# Design review: an antibody Fv against a bacterial DUF5615 protein

The starting design is an antibody Fv that sits across two neighbouring stretches of a bacterial DUF5615 domain-containing protein. Every structure and binding effect here is computed rather than measured, and any could be mistaken.

Target: MDKVKIYTDEDLAIAISRALRLRGFKAYTTIEQGRSNSSDEEQIEYATSIGAVLLTHNVQDFPRIHYEFMRRGEHHCGIIIAKQVSVGEIVRSFLHLASTLSAEDMEDRLEYLSNW

Starting design: VH: EVQLQESGPSLVKPSQTLSLTCSVTGDSITTGYWNWIRKFPGNKLEYMGYIQSSGFTLYNPSLESRISITRDTSKNQYYLQLNSVTTEDTATYFCARGRRFSSIDYWGQGTTLTVSS VL: QAVVTQESALTTSPGETVTLTCRSSTGAITDGQVINWVQEKPDHLFTGLIGGTSRRVPGVPARFSGSLIGDKAALTITGAQTEDEAIYFCALWYDGAWVFGGGTKLTVL

The two are predicted to dock like this:
């Protein structure tokens, strides 16, 4: 069972991706990939093209985008919604989620870190 | 060995709510996609909807006004409610596991539910 | 709204190759669409065969394969066996639901 790979949007603190890398996760950021001007749909499409779960603070748009993807039969590798809380809290909740869910488990799935 | 088993009443009166339970053994409903499908007299299948293990639901638009799929992860069960039933809702109801677009791999044995006065 | 059409019945013999087809009223079935195939045996014994148009469910015999042929999805049974006598349904994901065909009754004589 493969661990989740992470793609963060531009609103997440870089410290989050660094902390996840120190814990052995493959993490990519929007800035590092040169995609800061991409739309929300382009961001999830890119994350999917590299097999990564999208981690975002965008609590409004991505739940709607997820619903639309599911209705249209479109695929993504997963979406994780994080509230704007401390880096430590986000990382702790993510590690709990990732210890339970594999990359395969996250396919076409929307999760909220506040539940972890 | 994943197994799904439907349970509930075999007879419901028109205008009432149909309620069914799917009990899952050999797998956890906290992963995967958990479906309801029904088969009408005359062998026509209709997809009803799913609950994703996260709690997200997606329903067939034709049923969206009447259907609810819920779960209880502590019991490893998920549920179907269909409101305002008519005799046209008489069918065999199946629960089934799948990954949303990969497969619908394990099916329950089905439970026949009749809507009649 | 989509209508999915299948052959109503086909007959084959043990050892023969038979192909079941699945057509959509919405147009040609392409790589961007998803097809599932399921088998029904008596009494209401459903098992999944193919997901994602061509991916065999684990444990399904290798004689079953899924593909696209022309405008249609196809289920091919290479070397049919007597236990393959069943009803086969295809399903297409459309606008929030699996749309099932009417099923093909396969007889193996």
């Amino acid at each position: 069972m493969d661990k989740v790979k992470i793609y963060t949007d531009e609103d997440l603190a870089i410290a989050i991706s660094r902390a996840l890398r120190l814990r052995g996760f493959k993490a990519y950021t929007t800035i590092e990939q040169g995609r800061s001007n991409s739309s929300d749909e382009e961001q999830i499409e890119y994350a999917t093209s590299i097999g990564a779960v999208l981690l975002t603070h965008n609590v409004q748009d991505f739940p709607r985008i997820h619903y639309e993807f599911m209705r249209r039969g479109e695929h993504h590798c997963g979406i994780i919604i994080a509230k704007q809380v401390s880096v430590g809290e986000i990382v702790r909740s993510f590690l709990h989620l990732a210890s339970t869910l594999s990359a395969e488990d996250m396919e076409d799935r929307l999760e909220y870190l506040s539940n972890w | 060995e994943v197994q799904l088993q439907e349970s509930g009443p075999s007879l419901v009166k028109p205008s009432q709510t149909l309620s069914l339970t799917c009990s899952v053994t050999g797998d956890s409903i906290t992963t995967g996609y958990w479906n309801w499908i029904r088969k009408f007299p005359g062998n026509k299948l209709e997809y009803m909807g799913y609950i994703q293990s996260s709690g997200f639901t997606l329903y067939n638009p034709s049923l969206e006004s009447r259907i609810s799929i819920t779960r209880d992860t502590s019991k490893n069960q998920y549920y179907l409610q269909l409101n305002s039933v008519t005799t046209e809702d008489t069918a065999t109801y199946f629960c089934a596991r799948g990954r949303r677009f990969s497969s619908i791999d394990y099916w329950g044995q089905g439970t026949t539910l009749t809507v009649s006065s | 709204q989509a209508v999915v059409t299948q052959e109503s019945a086909l007959t084959t013999s043990p050892g023969e190759t038979v192909t079941l087809t699945c057509r959509s009223s919405t147009g040609a079935i392409t790589d961007g669409q998803v097809i599932n195939w399921v088998q029904e045996k008596p009494d209401h014994l459903f098992t999944g065969l193919i997901g994602g148009t061509s991916r065999r469910v684990p444990g399904v015999p290798a004689r079953f394969s899924g593909s696209l042929i022309g405008d249609k999805a196809a289920l091919t049974i290479t070397g049919a066996q007597t236990e393959d006598e069943a009803i086969y349904f295809c399903a297409l994901w459309y606008d929030g639901a699996w749309v099932f065909g009417g099923g093909t009754k396969l007889t193996v004589l």

Binder residues carry H: for the heavy chain or L: for the light, numbered sequentially rather than by an antibody scheme. Unprefixed residues, such as H66 and L101, are the target's.

One stretch is a helix, where H:F56 and H:L58 rest against Y67 and M70. H:L58 also covers R71, which L:W93, L:D95 and L:G96 hold through polar contacts. The other runs from E104 to L110. There H:T30 and H:S53 hydrogen-bond to R109, while H:Y33, H:Q52 and H:S54 bond to exposed backbone.

## Step 1: H:S53E and L:G96K

It seems that H:S53E and L:G96K together are very unfavorable to predicted binding. The serine bonds to R109 and the glycine pairs backbone to backbone with R71, but the variant cannot be placed reliably, so its contacts are unknown. Long, charged side chains may crowd either site. The starting design remains the current lead.

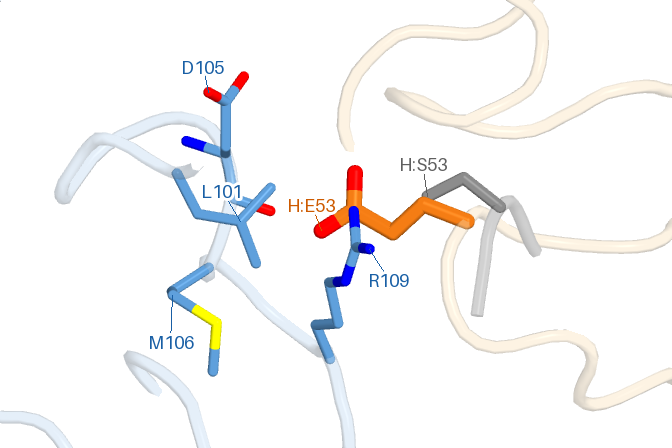
H:S53E laid onto the earlier pose near L101, D105 and R109, with the old side chain gray, the new one orange and target residues blue. These views use one predicted model apiece and draw its polar contacts as dashes; the text goes by what most predictions agree on, which may be fewer bonds.

## Step 2: H:T31I

H:T31I yields a binder predicted to be tighter. Threonine lies against D105, whereas isoleucine also reaches L101, plausibly burying more hydrophobic surface. Elsewhere, H:R100 gains packing and a salt bridge with E104. The swap carries forward.

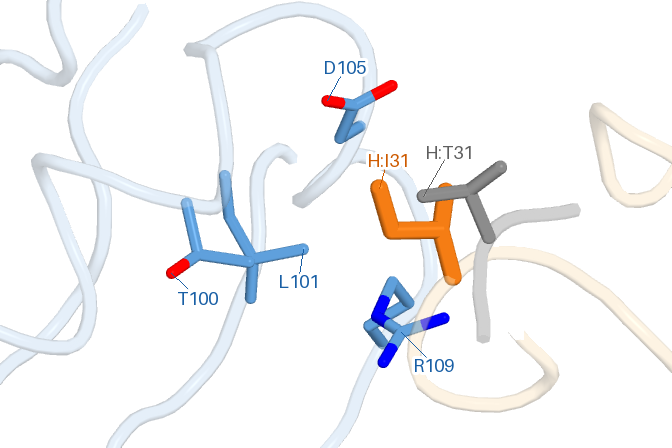
H:T31I beside T100, L101, D105 and R109.

## Step 3: L:V34R and L:I35V

The L:V34R, L:I35V variant is modelled as binding more strongly than the current lead. Neither original residue has a steady target contact. The arginine only grazes M70 and G73, and the new valine still makes no lasting contact, so the gain goes unexplained. Both swaps are kept.

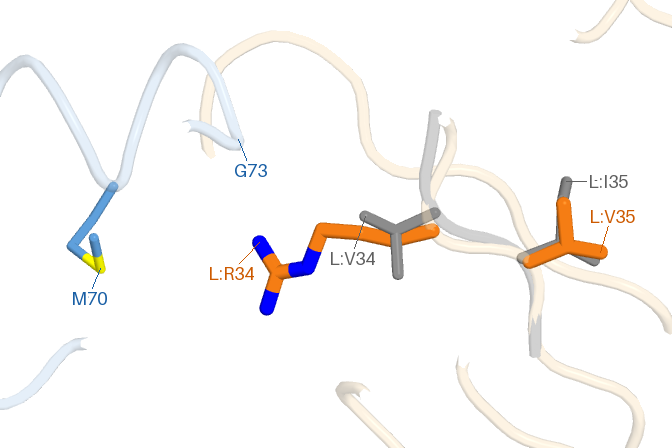
L:V34R and L:I35V, shown with M70 and G73.

## Step 4: L:D95N

Placed in the current lead, L:D95N seems inconsequential for computed binding. The backbone hydrogen bond to R71 survives, and the salt bridge to it becomes a neutral hydrogen bond, apparently an adequate substitute. Aspartate stays.

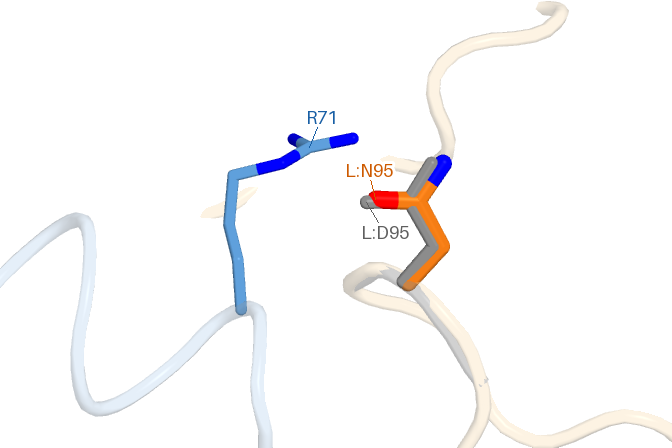
L:D95N next to R71.

## Step 5: H:T30I and L:V57A

Applying H:T30I and L:V57A yields a tighter binder in the prediction. H:I30 bonds to R109 through its backbone just as threonine does, and light position 57 has no steady target contact either way. H:Q52 even loses its bond to the D108 backbone. These contacts do not account for the improvement, and both swaps enter the current lead.

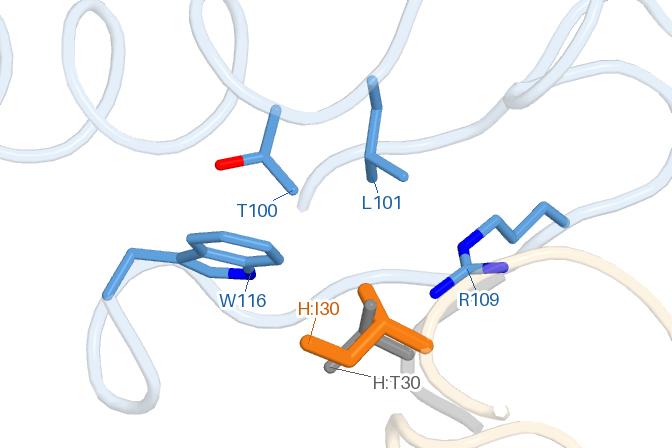
H:T30I among T100, L101, R109 and W116.

## Step 6: L:D95S

The L:D95S variant is expected to bind about as strongly as the current lead. Serine gives up both the salt bridge and the backbone hydrogen bond to R71, merely brushing it. This suggests that those bonds add little overall, perhaps because water competes for them. The swap is not kept.

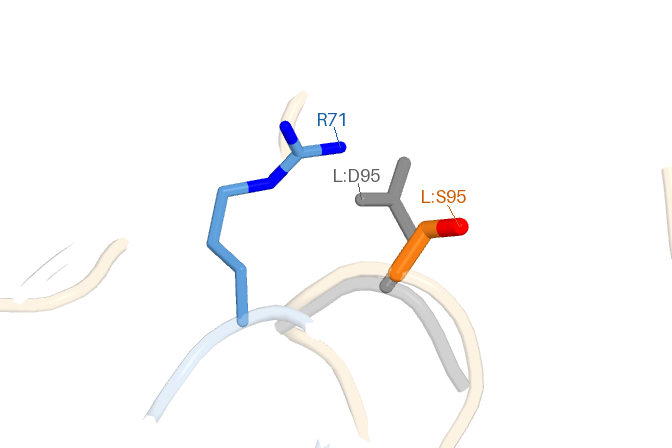
L:D95S alongside R71.

## Step 7: L:R34L

L:R34L appears to make little difference to predicted binding. In the current lead, L:R34 now forms a salt bridge with D108, while leucine instead settles against G73. The two contacts may be of similar worth, or both minor. Arginine stays.

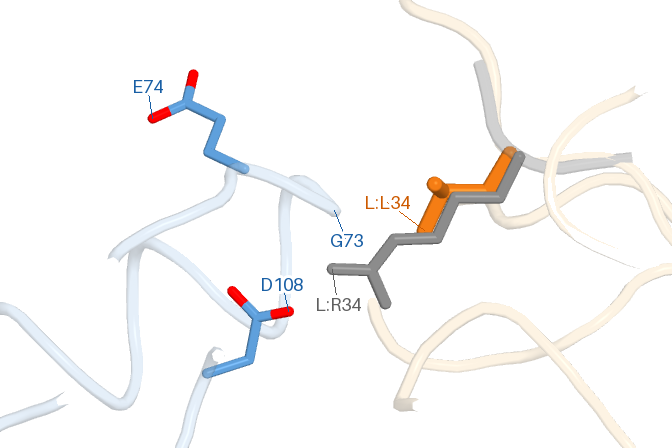
L:R34L near G73, E74 and D108.

## Step 8: H:L58A

H:L58A yields a binder computed to be much looser, and is dropped. Leucine spans Y67, M70 and R71, but alanine scarcely reaches Y67. The other stretch also adjusts: H:I31 trades D105 for T100 and L101, and R109 bonds to the H:G32 backbone in place of H:S53. Lost nonpolar packing on the helix is the likeliest cause.

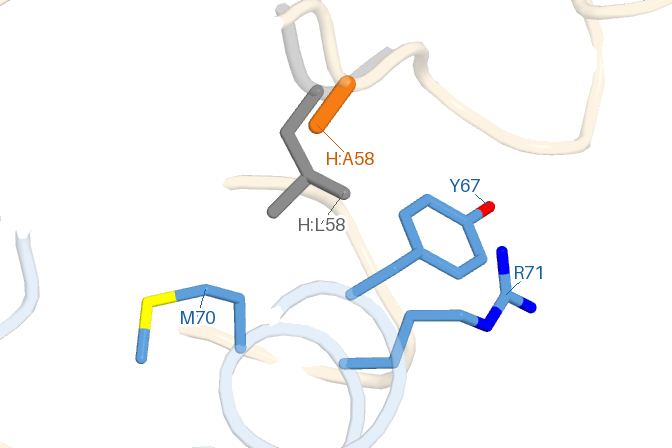
H:L58A facing Y67, M70 and R71.

## Step 9: H:L58V and L:D95N

The H:L58V, L:D95N variant is predicted to bind less strongly than the current lead. Valine only skims M70 and R71, asparagine again replaces the R71 salt bridge with a hydrogen bond, and H:Q52 regains the D108 backbone. Since L:D95N alone is neutral in step 4, valine's shorter reach is probably responsible. Neither swap is kept.

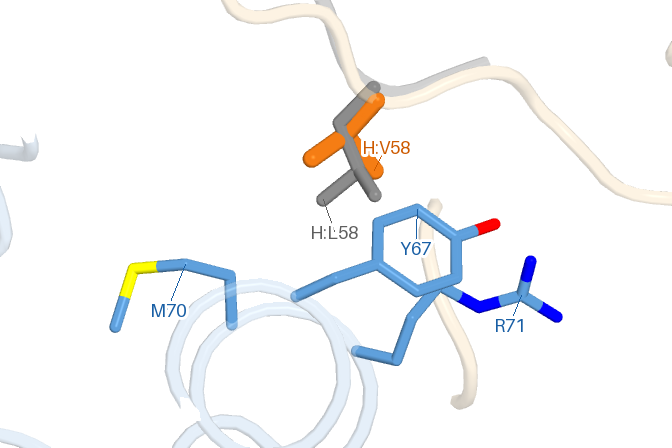
H:L58V beside Y67, M70 and R71.

## Step 10: H:I31L and H:L58F

Together, H:I31L and H:L58F seem strongly unfavorable to modelled binding. H:L31 still meets D105, and phenylalanine still covers Y67, M70 and R71, though L:D95 loses its backbone bond to R71. That bond is dispensable in step 6, so the contacts explain little. A poorer shape fit at either position is possible, and the current lead stands.

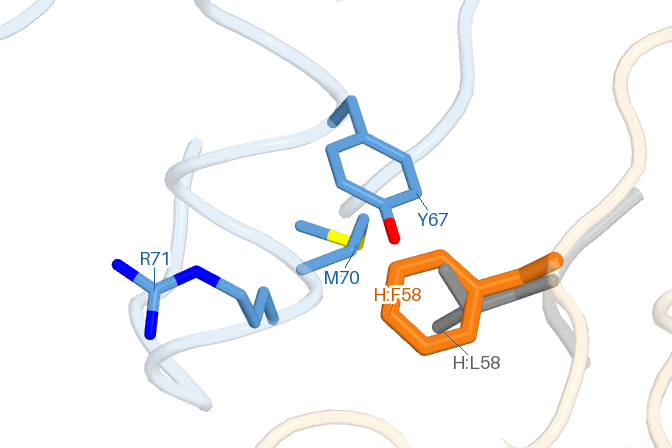
H:L58F with Y67, M70 and R71.

## Step 11: H:R100N

H:R100N yields a binder predicted to be equivalent to the current lead. Arginine forms salt bridges with E104 and E107, whereas asparagine has no steady partner. New contacts may compensate: L:R55 pairs with E104, L:R34 bonds to the G73 backbone, and H:I31 reaches L101. The swap is not carried forward.

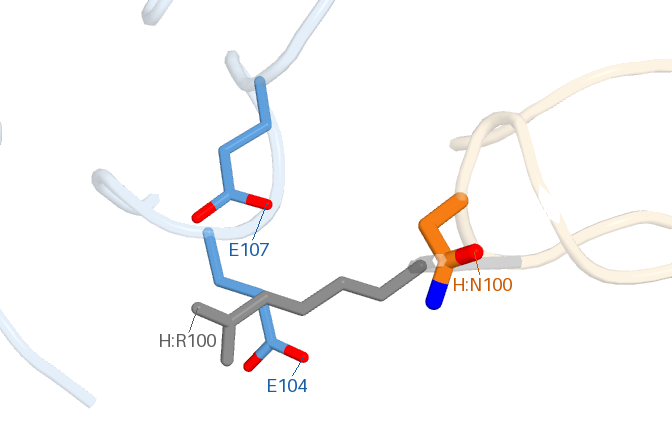
H:R100N near E104 and E107.

## Step 12: H:I31Q and H:Q52L

The H:I31Q, H:Q52L variant is expected to bind far less strongly than the current lead. H:Q31 exchanges packing against D105 for a hydrogen bond to the T100 backbone. H:L52 lies against R109 as glutamine does, but R109 switches from H:S53 to the H:G32 backbone. Losing a hydrophobic side chain at one site, or a polar one at the other, could be costly. Both swaps are dropped.

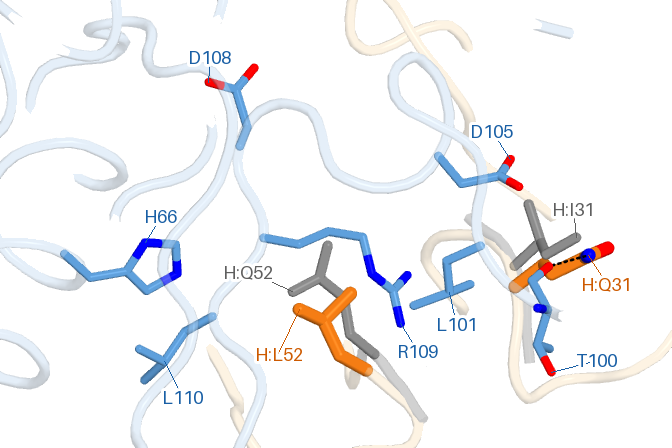
H:I31Q and H:Q52L among T100, D105, D108 and R109.

## Step 13: H:L58T

In the current lead, H:L58T seems highly unfavorable to computed binding. Threonine makes only glancing contact with Y67, M70 and R71, and is probably too short and polar to replace leucine. H:I30 picks up W116 and H:Q52 bonds to the D108 backbone, without offsetting the loss. Leucine stays.

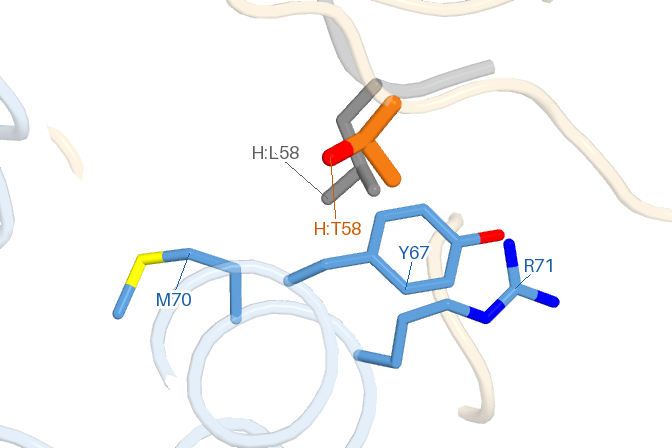
H:L58T opposite Y67, M70 and R71.

## Step 14: H:I30L and L:G96E

Applying H:I30L and L:G96E yields a much looser binder in the prediction. Both positions keep their backbone bonds, and glutamate adds a hydrogen bond to Y67 while pressing against Y67 and R71. H:G32 and H:Q52 gain hydrogen bonds too. However, H:L58 loses Y67, and L:W93 and H:Y33 lose their bonds to the backbones of M70 and E107, respectively. Glutamate may be displacing better contacts, although neither swap is isolated. Neither is kept.

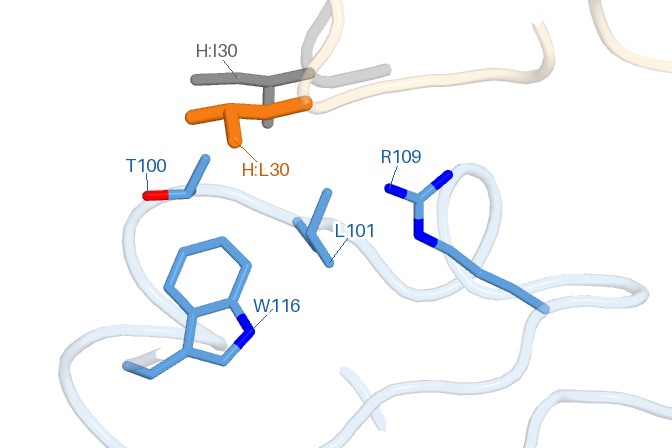
H:I30L near T100, L101, R109 and W116.

## Step 15: L:D95N

The L:D95N variant, now including the step 5 swaps, is modelled as binding about as strongly as the current lead. Asparagine lacks the salt bridge and backbone bond, but still hydrogen-bonds to R71 and rests against it. Charge again looks optional here, and the current lead is unchanged.

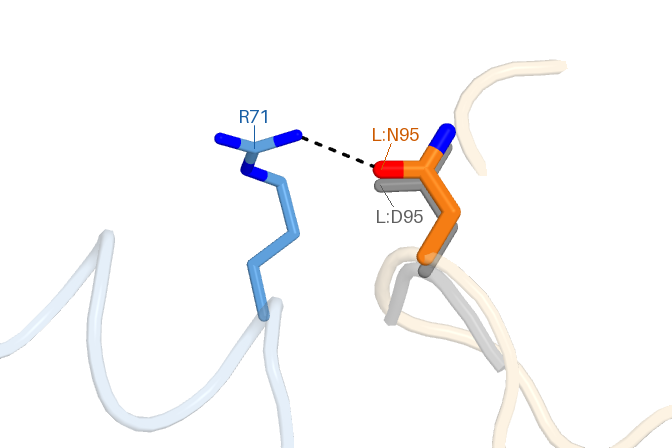
L:D95N shown with R71.

## The swaps carried forward

The best design is that of step 5, carrying H:T30I, H:T31I, L:V34R, L:I35V and L:V57A. It is predicted to bind far better than the start, with a confidently modelled interface.

Final design: VH: EVQLQESGPSLVKPSQTLSLTCSVTGDSIIIGYWNWIRKFPGNKLEYMGYIQSSGFTLYNPSLESRISITRDTSKNQYYLQLNSVTTEDTATYFCARGRRFSSIDYWGQGTTLTVSS VL: QAVVTQESALTTSPGETVTLTCRSSTGAITDGQRVNWVQEKPDHLFTGLIGGTSRRAPGVPARFSGSLIGDKAALTITGAQTEDEAIYFCALWYDGAWVFGGGTKLTVL

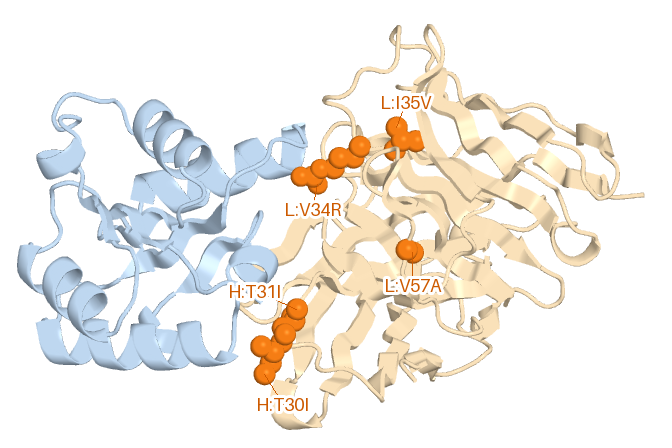
The final complex, with the target pale blue, the binder pale orange and side chains that differ from the start as orange spheres.

## What this target wants

The predictions most clearly favor leucine at H:58, covering Y67, M70 and R71. They also prefer isoleucine to threonine at H:31, beside D105. The other retained swaps help as pairs, so their individual value is unknown.

Aromatic H:F56 and L:W93 also hold the helix, while the hydroxyl-bearing H:Y33, H:S53 and H:S54 bond along E107 to L110, though none is varied alone. Charge looks negotiable at L:34, L:95 and H:100, each taken singly.

The predictions argue against shorter side chains at H:58. With less certainty, because the evidence comes from paired swaps, they also disfavor phenylalanine there, leucine at H:52, and long, charged replacements for H:S53 or L:G96.